An asparagine in a loop between two strands is the landmark of this site on a lipocalin-like domain-containing protein from Bacteroidota. The starting binder, a nanobody, surrounds it with residues from all three complementarity-determining regions (CDRs) and the framework.

Target sequence: MKRNALLGVMLVVVTSCTQTSKQNAQGDGQYETENNKNLLIGSWVEPNPINKNEVQGVTISNDGTAKSINMATLVYKKWWKEDGKLILVAESIGNGSSSLDTTKYEIIKLTDKELELKDRALTISYKKQ

Starting nanobody: QVQLVESGGGSVQPGESLRLSCQASGRPILYYSMAWYRQAPGKQRELVARISFRGGTNYGDSAWGRFTISRDNTRNTVYLQMTSLNVEDTAVYYCNGVLYARSISSSDGDYWGRGTQVTVSS

Predicted structure:
């Protein structure tokens, strides 16, 4: 009956060492910068200010292009990042004229589901679709 | 649903300045591209200045370098600062708003004021 000191096998379970976690101290900033770029990619929507059952917004693509969602008077063209800001180029159409607007947005919030942009007094709160 | 009311027009002498105001009510101008147009008697209406809902500006040839459009979204007001006025600037000046979010053909998206007279004469 004393054939197996399998208690030694239970000691192997303690090999769950805690030597995790030290190796990424220098790389975190670069990884987070690239991860933030990946987070921007996608379709971002806000409620339509006139018809709250509809959405409008922007699709941000990896190739540096941007595209409007459900907007005829603001036609996005391209995007990039500059000094931590989101730069958007759009054609603004209305009043019998148009202009090519380049806007530098402060990124106030960026998660996998939320994007909050600020340009002076204007704040835009997007949800990812 | 949006009502636009212009003010600040009047009679001035050549070389003087005026500031026009366009007060909006009913909806916030935050979502609108705003413009000033003018029409002199017997002439076609022409764009004077435009400001997009993001604040980008565009000027007609006759206004370039002399006029400045601005917006104050908290006061729901658009301004036209006019300097170095001359007799060719005599016209009725109209405020216009176009909703950025939808087609410009929507009845909720294109609004005009009744105008304010500017007269430049000695």
């Amino acid at each position: 009956m004393k054939r197996n000191a399998l208690l030694g096998v239970m000691l192997v379970v303690v090999t769950s060492c805690t030597q995790t976690s030290k190796q990424n101290a220098q790389g975190d900033g670069q990884y987070e910068t690239e991860n933030n770029k990946n987070l921007l990619i996608g379709s971002w929507v806000e409620p339509n200010p006139i018809n709250k059952n509809e959405v409008q917004g922007v699709t941000i693509s990896n190739d540096g292009t941007a595209k409007s969602i459900n907007m005829a008077t603001l036609v996005y063209k391209k995007w990039w990042k500059e000094d931590g800001k989101l730069i958007l180029v759009a054609e603004s159409i209305g009043n019998g004229s148009s202009s090519l607007d380049t806007t530098k947005y402060e990124i106030i919030k960026l998660t996998d589901k939320e994007l909050e942009l600020k340009d002076r007094a204007l704040t835009i709160s997007y949800k990812k679709q | 649903q949006v009502q636009l009311v212009e003010s600040g027009g009047g009679s001035v002498q050549p070389g003087e300045s005026l500031r026009l105001s366009c007060q909006a009510s009913g909806r916030p101008i935050l979502y609108y591209s705003m413009a000033w147009y003018r029409q002199a008697p017997g002439k076609q209406r022409e764009l004077v200045a435009r400001i997009s809902f993001r604040g980008g500006t565009n000027y007609g040839d006759s206004a370039w370098g002399r006029f400045t459009i601005s917006r104050d979204n908290t006061r729901n007001t658009v301004y036209l600062q006019m300097t170095s006025l001359n007799v060719e600037d005599t016209a009725v000046y109209y405020c216009n708003g176009v909703l950025y979010a939808r087609s410009i053909s929507s009845s909720d998206g294109d609004y005009w004021g009744r105008g304010t007279q500017v007269t430049v004469s000695s």

Every structure and binding outcome here comes from computation, and nothing has been measured. Residues are numbered sequentially along each chain, without an antibody numbering scheme. All swaps are in the nanobody, and each variant is compared with the parent, the best design up to that point.

## Variant 1: R50G and L99A

Combining R50G in CDR2 with L99A in CDR3 gives what is expected to be a weaker binder. In the parent, Arg50 hydrogen-bonds to the target's Ser92, Asn95 and Ser99 and to the backbone of Ser92 and Gly94. Leu99 rests against target Ile50, and its backbone bonds to target Thr73.

The variant cannot be placed reliably on the target. Glycine has no side chain to replace arginine's hydrogen bonds, a plausible cause, although the two swaps cannot be separated. The parent stays.

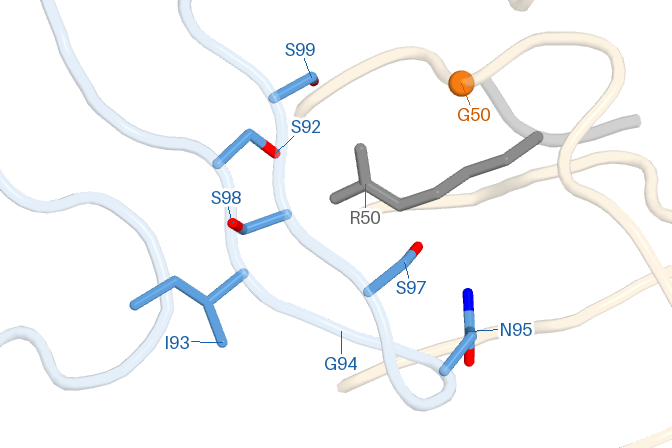
R50G near target Ser92, Gly94, Asn95 and Ser99, with the old side chain in gray, the new residue in orange and the target's residues in blue. Here and below, any dashes link polar atoms that lie close in one sampled model; the description keeps to bonds found in a majority of the models.

## Variant 2: R50I and Y100T

With R50I and Y100T, predicted affinity falls, and no dependable binding geometry emerges. Isoleucine offers bulk at position 50 but cannot hydrogen-bond through its side chain. In CDR3, Tyr100 lies against the target's Met71 and Leu74, a hydrophobic surface that the smaller threonine would probably cover less well. Either loss could matter, and neither swap is kept.

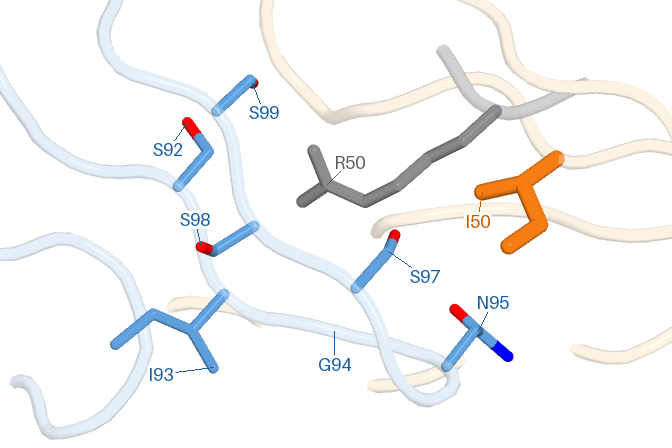
R50I beside the target stretch from Ser92 to Ser99.

## Variant 3: S33M and L99I

The variant carrying S33M in CDR1 and L99I is predicted to bind more weakly. The parent's Ser33 bonds to target Asn95 through its backbone, so a long methionine may crowd a close approach. Isoleucine at 99 moves a branch nearer the backbone that meets target Thr73. With the modelled complex uncertain, both explanations remain guesses, and the pair is dropped.

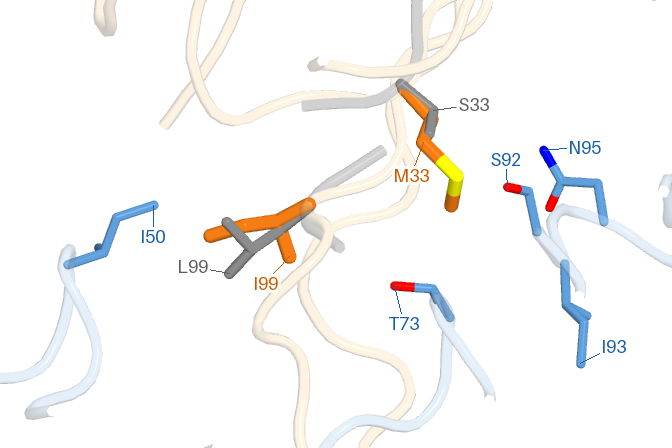
S33M and L99I with target Ile50, Thr73, Ser92, Ile93 and Asn95.

## Variant 4: R50Y and V98K

Computed binding goes down with R50Y and V98K. Tyrosine's single hydroxyl on a rigid ring is unlikely to reproduce arginine's spread of hydrogen bonds. Lysine puts a long, charged chain where Val98, in CDR3, fits against the target's Gly94 and Asn95. The variant finds no convincing placement, and the parent is retained.

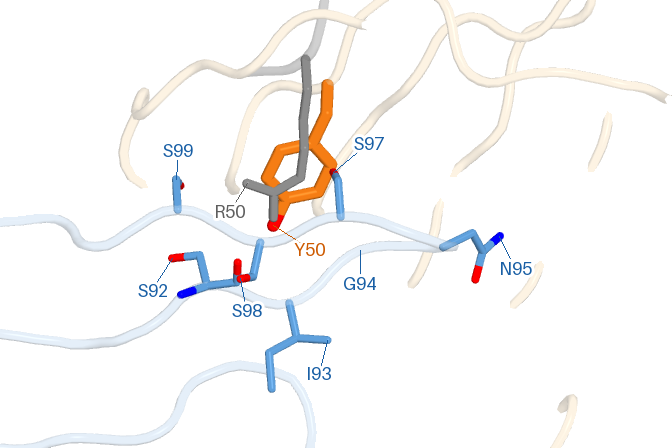
R50Y with target Ser92, Gly94, Asn95, Ser97 and Ser99.

## Variant 5: S52H

S52H alone lowers predicted affinity. Ser52, in CDR2, hydrogen-bonds to the target's Asp101, whereas the histidine variant has no trustworthy modelled complex. Histidine can also form hydrogen bonds, so its size and shape are the likelier problem. Serine remains.

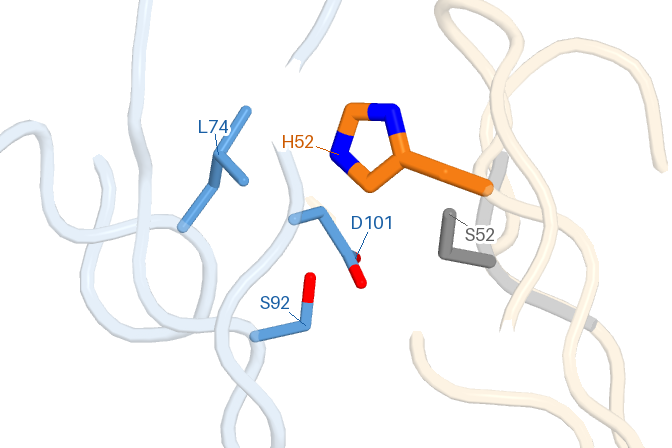
S52H near target Leu74, Ser92 and Asp101.

## Variant 6: A35K

A35K is expected to make a weaker binder. The methyl group of Ala35, in CDR1, touches target Asn95, which the nanobody already encloses closely. Lysine probably finds neither room nor a partner for its charge there. How this variant would sit is unresolved, and it is set aside.

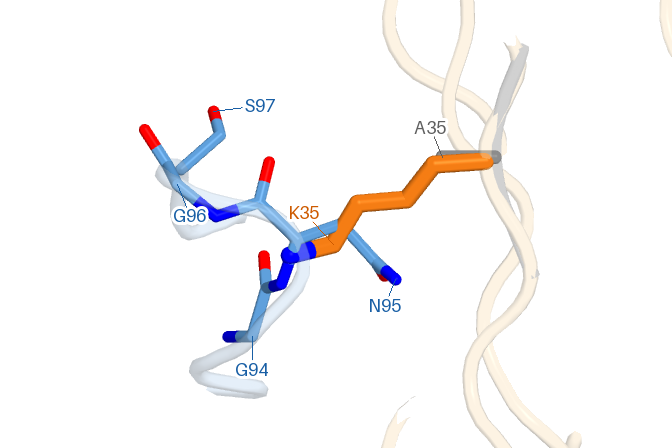
A35K, with the variant laid onto the parent's pose, beside target Gly94, Asn95, Gly96 and Ser97.

## Variant 7: R54N and R102F

R54N in CDR2 and R102F in CDR3 leave predicted affinity about the same. Arg54 leans on and hydrogen-bonds to target Tyr105, while its asparagine replacement contacts target Asp101 and bonds to target Thr103. Arg102 only grazes the target, but phenylalanine reaches the target's Ile50 and makes a backbone hydrogen bond with its Ala72. The swaps may each be neutral or may offset one another. Neither is carried forward.

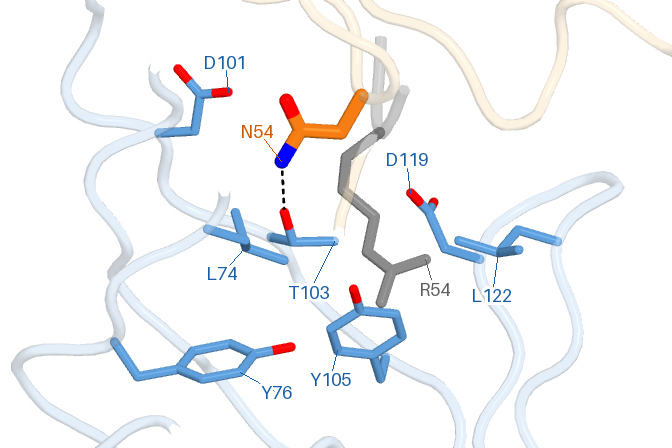
R54N among target residues including Asp101, Thr103, Tyr105 and Asp119.

## Variant 8: Y31V

After Y31V in CDR1, computed binding is essentially unchanged. Tyr31 has no persistent contact with the target in this parent, and valine merely brushes target Leu122. Little is lost or gained, which fits a position at the edge of the interface. Tyrosine stays.

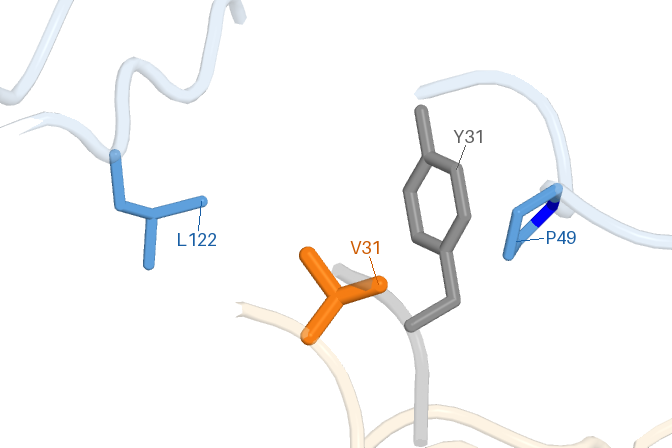
Y31V near target Pro49 and Leu122.

## Variant 9: S52T

The S52T variant is predicted to bind more tightly. Serine's hydrogen bond to target Asp101 gives way to faint contacts between threonine and the target's Ser92, Ser99 and Asp101, and the nanobody's Leu30 loses touch with target Leu122. These contacts do not explain the gain. Threonine does preserve a small, hydroxyl-bearing side chain, which histidine did not. This variant becomes the parent.

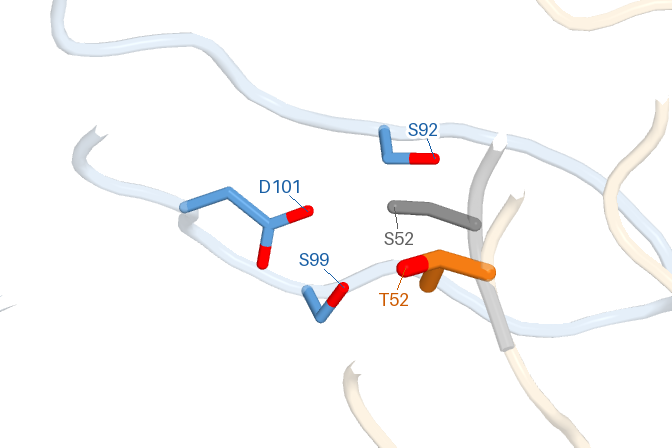
S52T with target Ser92, Ser99 and Asp101.

## Variant 10: S33A and S103Y

Predicted affinity falls sharply with S33A and S103Y, and the complex can no longer be modelled with confidence. Alanine could in principle preserve the backbone bond from position 33 to target Asn95. Ser103, in CDR3, hydrogen-bonds to target Glu54, and tyrosine would carry its hydroxyl much farther out. That makes S103Y a reasonable suspect, though S33A may contribute. Both are discarded.

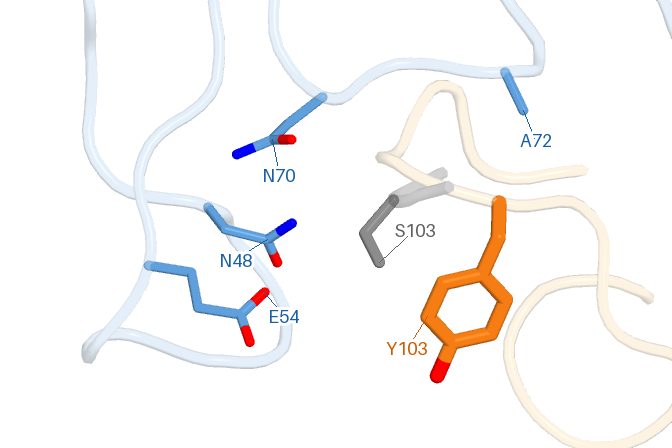
S103Y near target Asn48, Glu54, Asn70 and Ala72.

## Variant 11: R27L

With R27L in CDR1, the nanobody is expected to be a weaker binder. Arg27 lies against target Ile50, and leucine, despite being hydrophobic, makes no lasting target contact. New contacts elsewhere, from Leu30, Thr52 and Arg54 to the target's Leu122, Ser92 and Tyr105 respectively, apparently do not compensate. Leucine may lack the reach or polarity this position needs, and the parent stands.

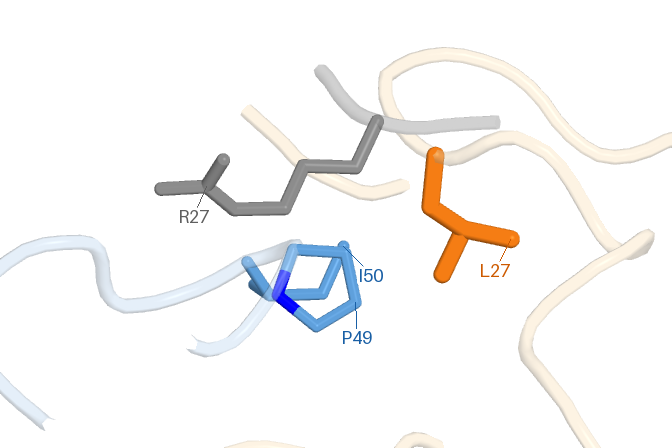
R27L beside target Pro49 and Ile50.

## Variant 12: R54N and V98R

Pairing R54N with V98R sends computed binding far down. In the current parent, Arg54 forms a salt bridge with target Asp119 and hydrogen-bonds to target Thr103 and Tyr105, although it also sits near the like charge of target Arg120. Val98 still nestles against target Gly94 and Asn95.

The variant yields no credible pose. Since R54N was tolerated in variant 7, suspicion leans toward the large, charged residue at 98, but the parent and partner swap both differ here. The pair is not kept.

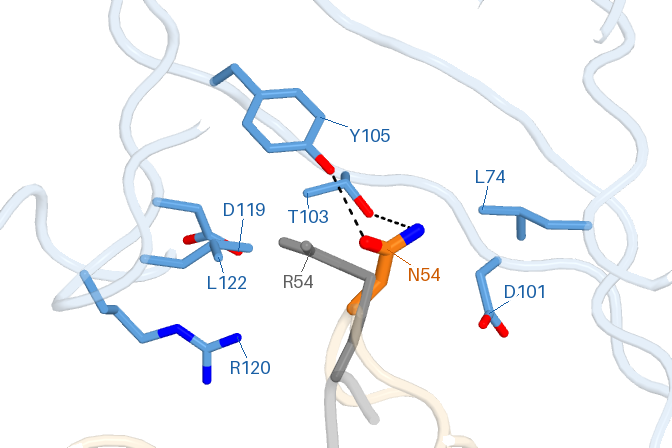
R54N with target Thr103, Tyr105, Asp119, Arg120 and nearby residues.

## Variant 13: R27Q and Y111N

Predicted affinity rises with R27Q and Y111N. Glutamine maintains the contact with target Ile50 while removing a positive charge. Position 111, in CDR3, has no stable target contact as either residue. Elsewhere, the backbone of the nanobody's Ala101 gains a hydrogen bond to target Asn48, and Val98 slips away from target Gly94. This comparison alone cannot apportion the credit, and both swaps pass into the new parent.

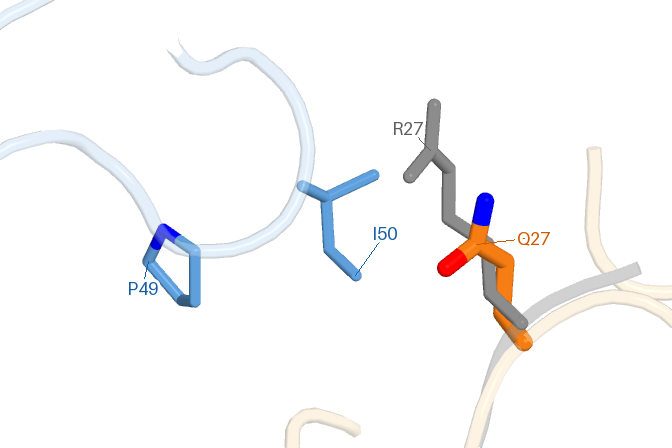
R27Q next to target Pro49 and Ile50.

## Variant 14: Q27R

The reversal Q27R, with Asn111 left in place, is predicted to bind far more weakly. Both side chains touch target Ile50, and Val98 even regains target Gly94, so the contacts do not account for the drop. The comparison does isolate position 27: in this background, the prediction strongly favors glutamine over arginine. Gln27 is retained.

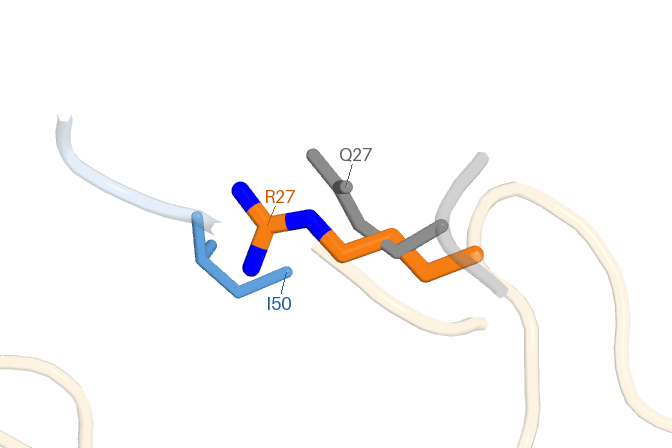
Q27R against target Ile50.

## Variant 15: R50Q

R50Q is expected to give a much weaker binder, and no reliable arrangement of the complex is found. Glutamine is polar, but shorter than arginine and uncharged, and it probably cannot span the target's Ser92, Gly94, Asn95 and Ser99. As a lone swap, it supports what the paired swaps at position 50 could only suggest. Arg50 stays.

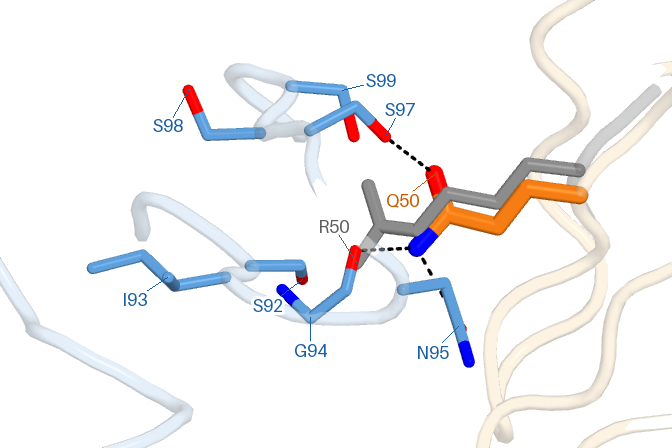
R50Q facing the target segment from Ser92 to Ser99.

## Variant 16: L99S

With L99S, computed binding goes up by a large margin. Serine gives up leucine's contact with target Ile50 but keeps the backbone bond to target Thr73. The nanobody's Tyr32 now meets target Ile50, Val98 returns to target Gly94, and Tyr100 takes over from Ala101 against target Met71, while losing a hydrogen bond to target Gln56.

A small polar residue may let the neighboring loops settle more favorably. Alanine and isoleucine were tried here only alongside other swaps, so it is unclear whether size or the hydroxyl matters more. The swap is kept.

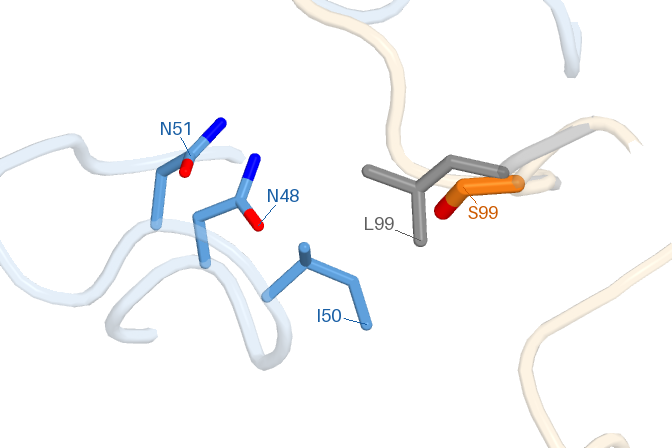
L99S near target Asn48, Ile50 and Asn51.

## What this target wants from a binder

The best design overall is variant 16, which carries R27Q, S52T, L99S and Y111N and is predicted to bind far more tightly than the starting nanobody, with a confidently modelled interface.

Final nanobody: QVQLVESGGGSVQPGESLRLSCQASGQPILYYSMAWYRQAPGKQRELVARITFRGGTNYGDSAWGRFTISRDNTRNTVYLQMTSLNVEDTAVYYCNGVSYARSISSSDGDNWGRGTQVTVSS

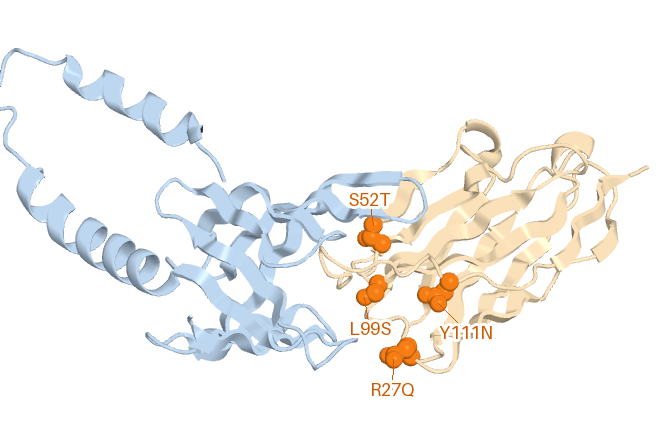
The whole final complex, with the target in pale blue, the nanobody in pale orange and the side chains that differ from the start as orange spheres.

The predictions favor a close, largely polar fit around target Asn95. Nanobody Arg50 supplies the central hydrogen bonds, supported by Ser33, Tyr37 and Asn96, with compact Ala35 and Val98 alongside.

In CDR2, they favor threonine at 52, which bonds to target Asp101 in the final model. Phe53 covers target Leu74 and Leu122, and Arg54 pairs with target Asp119, though it may be replaceable. In CDR3, serine is preferred to leucine at 99. This loop makes backbone bonds to the target's Asn48, Asn70, Ala72 and Thr73, while Tyr100 covers its Met71 and Leu74 and Ser103 bonds to its Glu54. Beside target Ile50, glutamine is the favored residue at 27, joined by Tyr31 and Tyr32.

The predictions argue against replacing Arg50, putting lysine at 35 or histidine at 52, and using leucine or arginine at 27. Less certainly, because the evidence comes from paired swaps, they disfavor long, charged side chains at 98 and bulky ones at 33 and 103.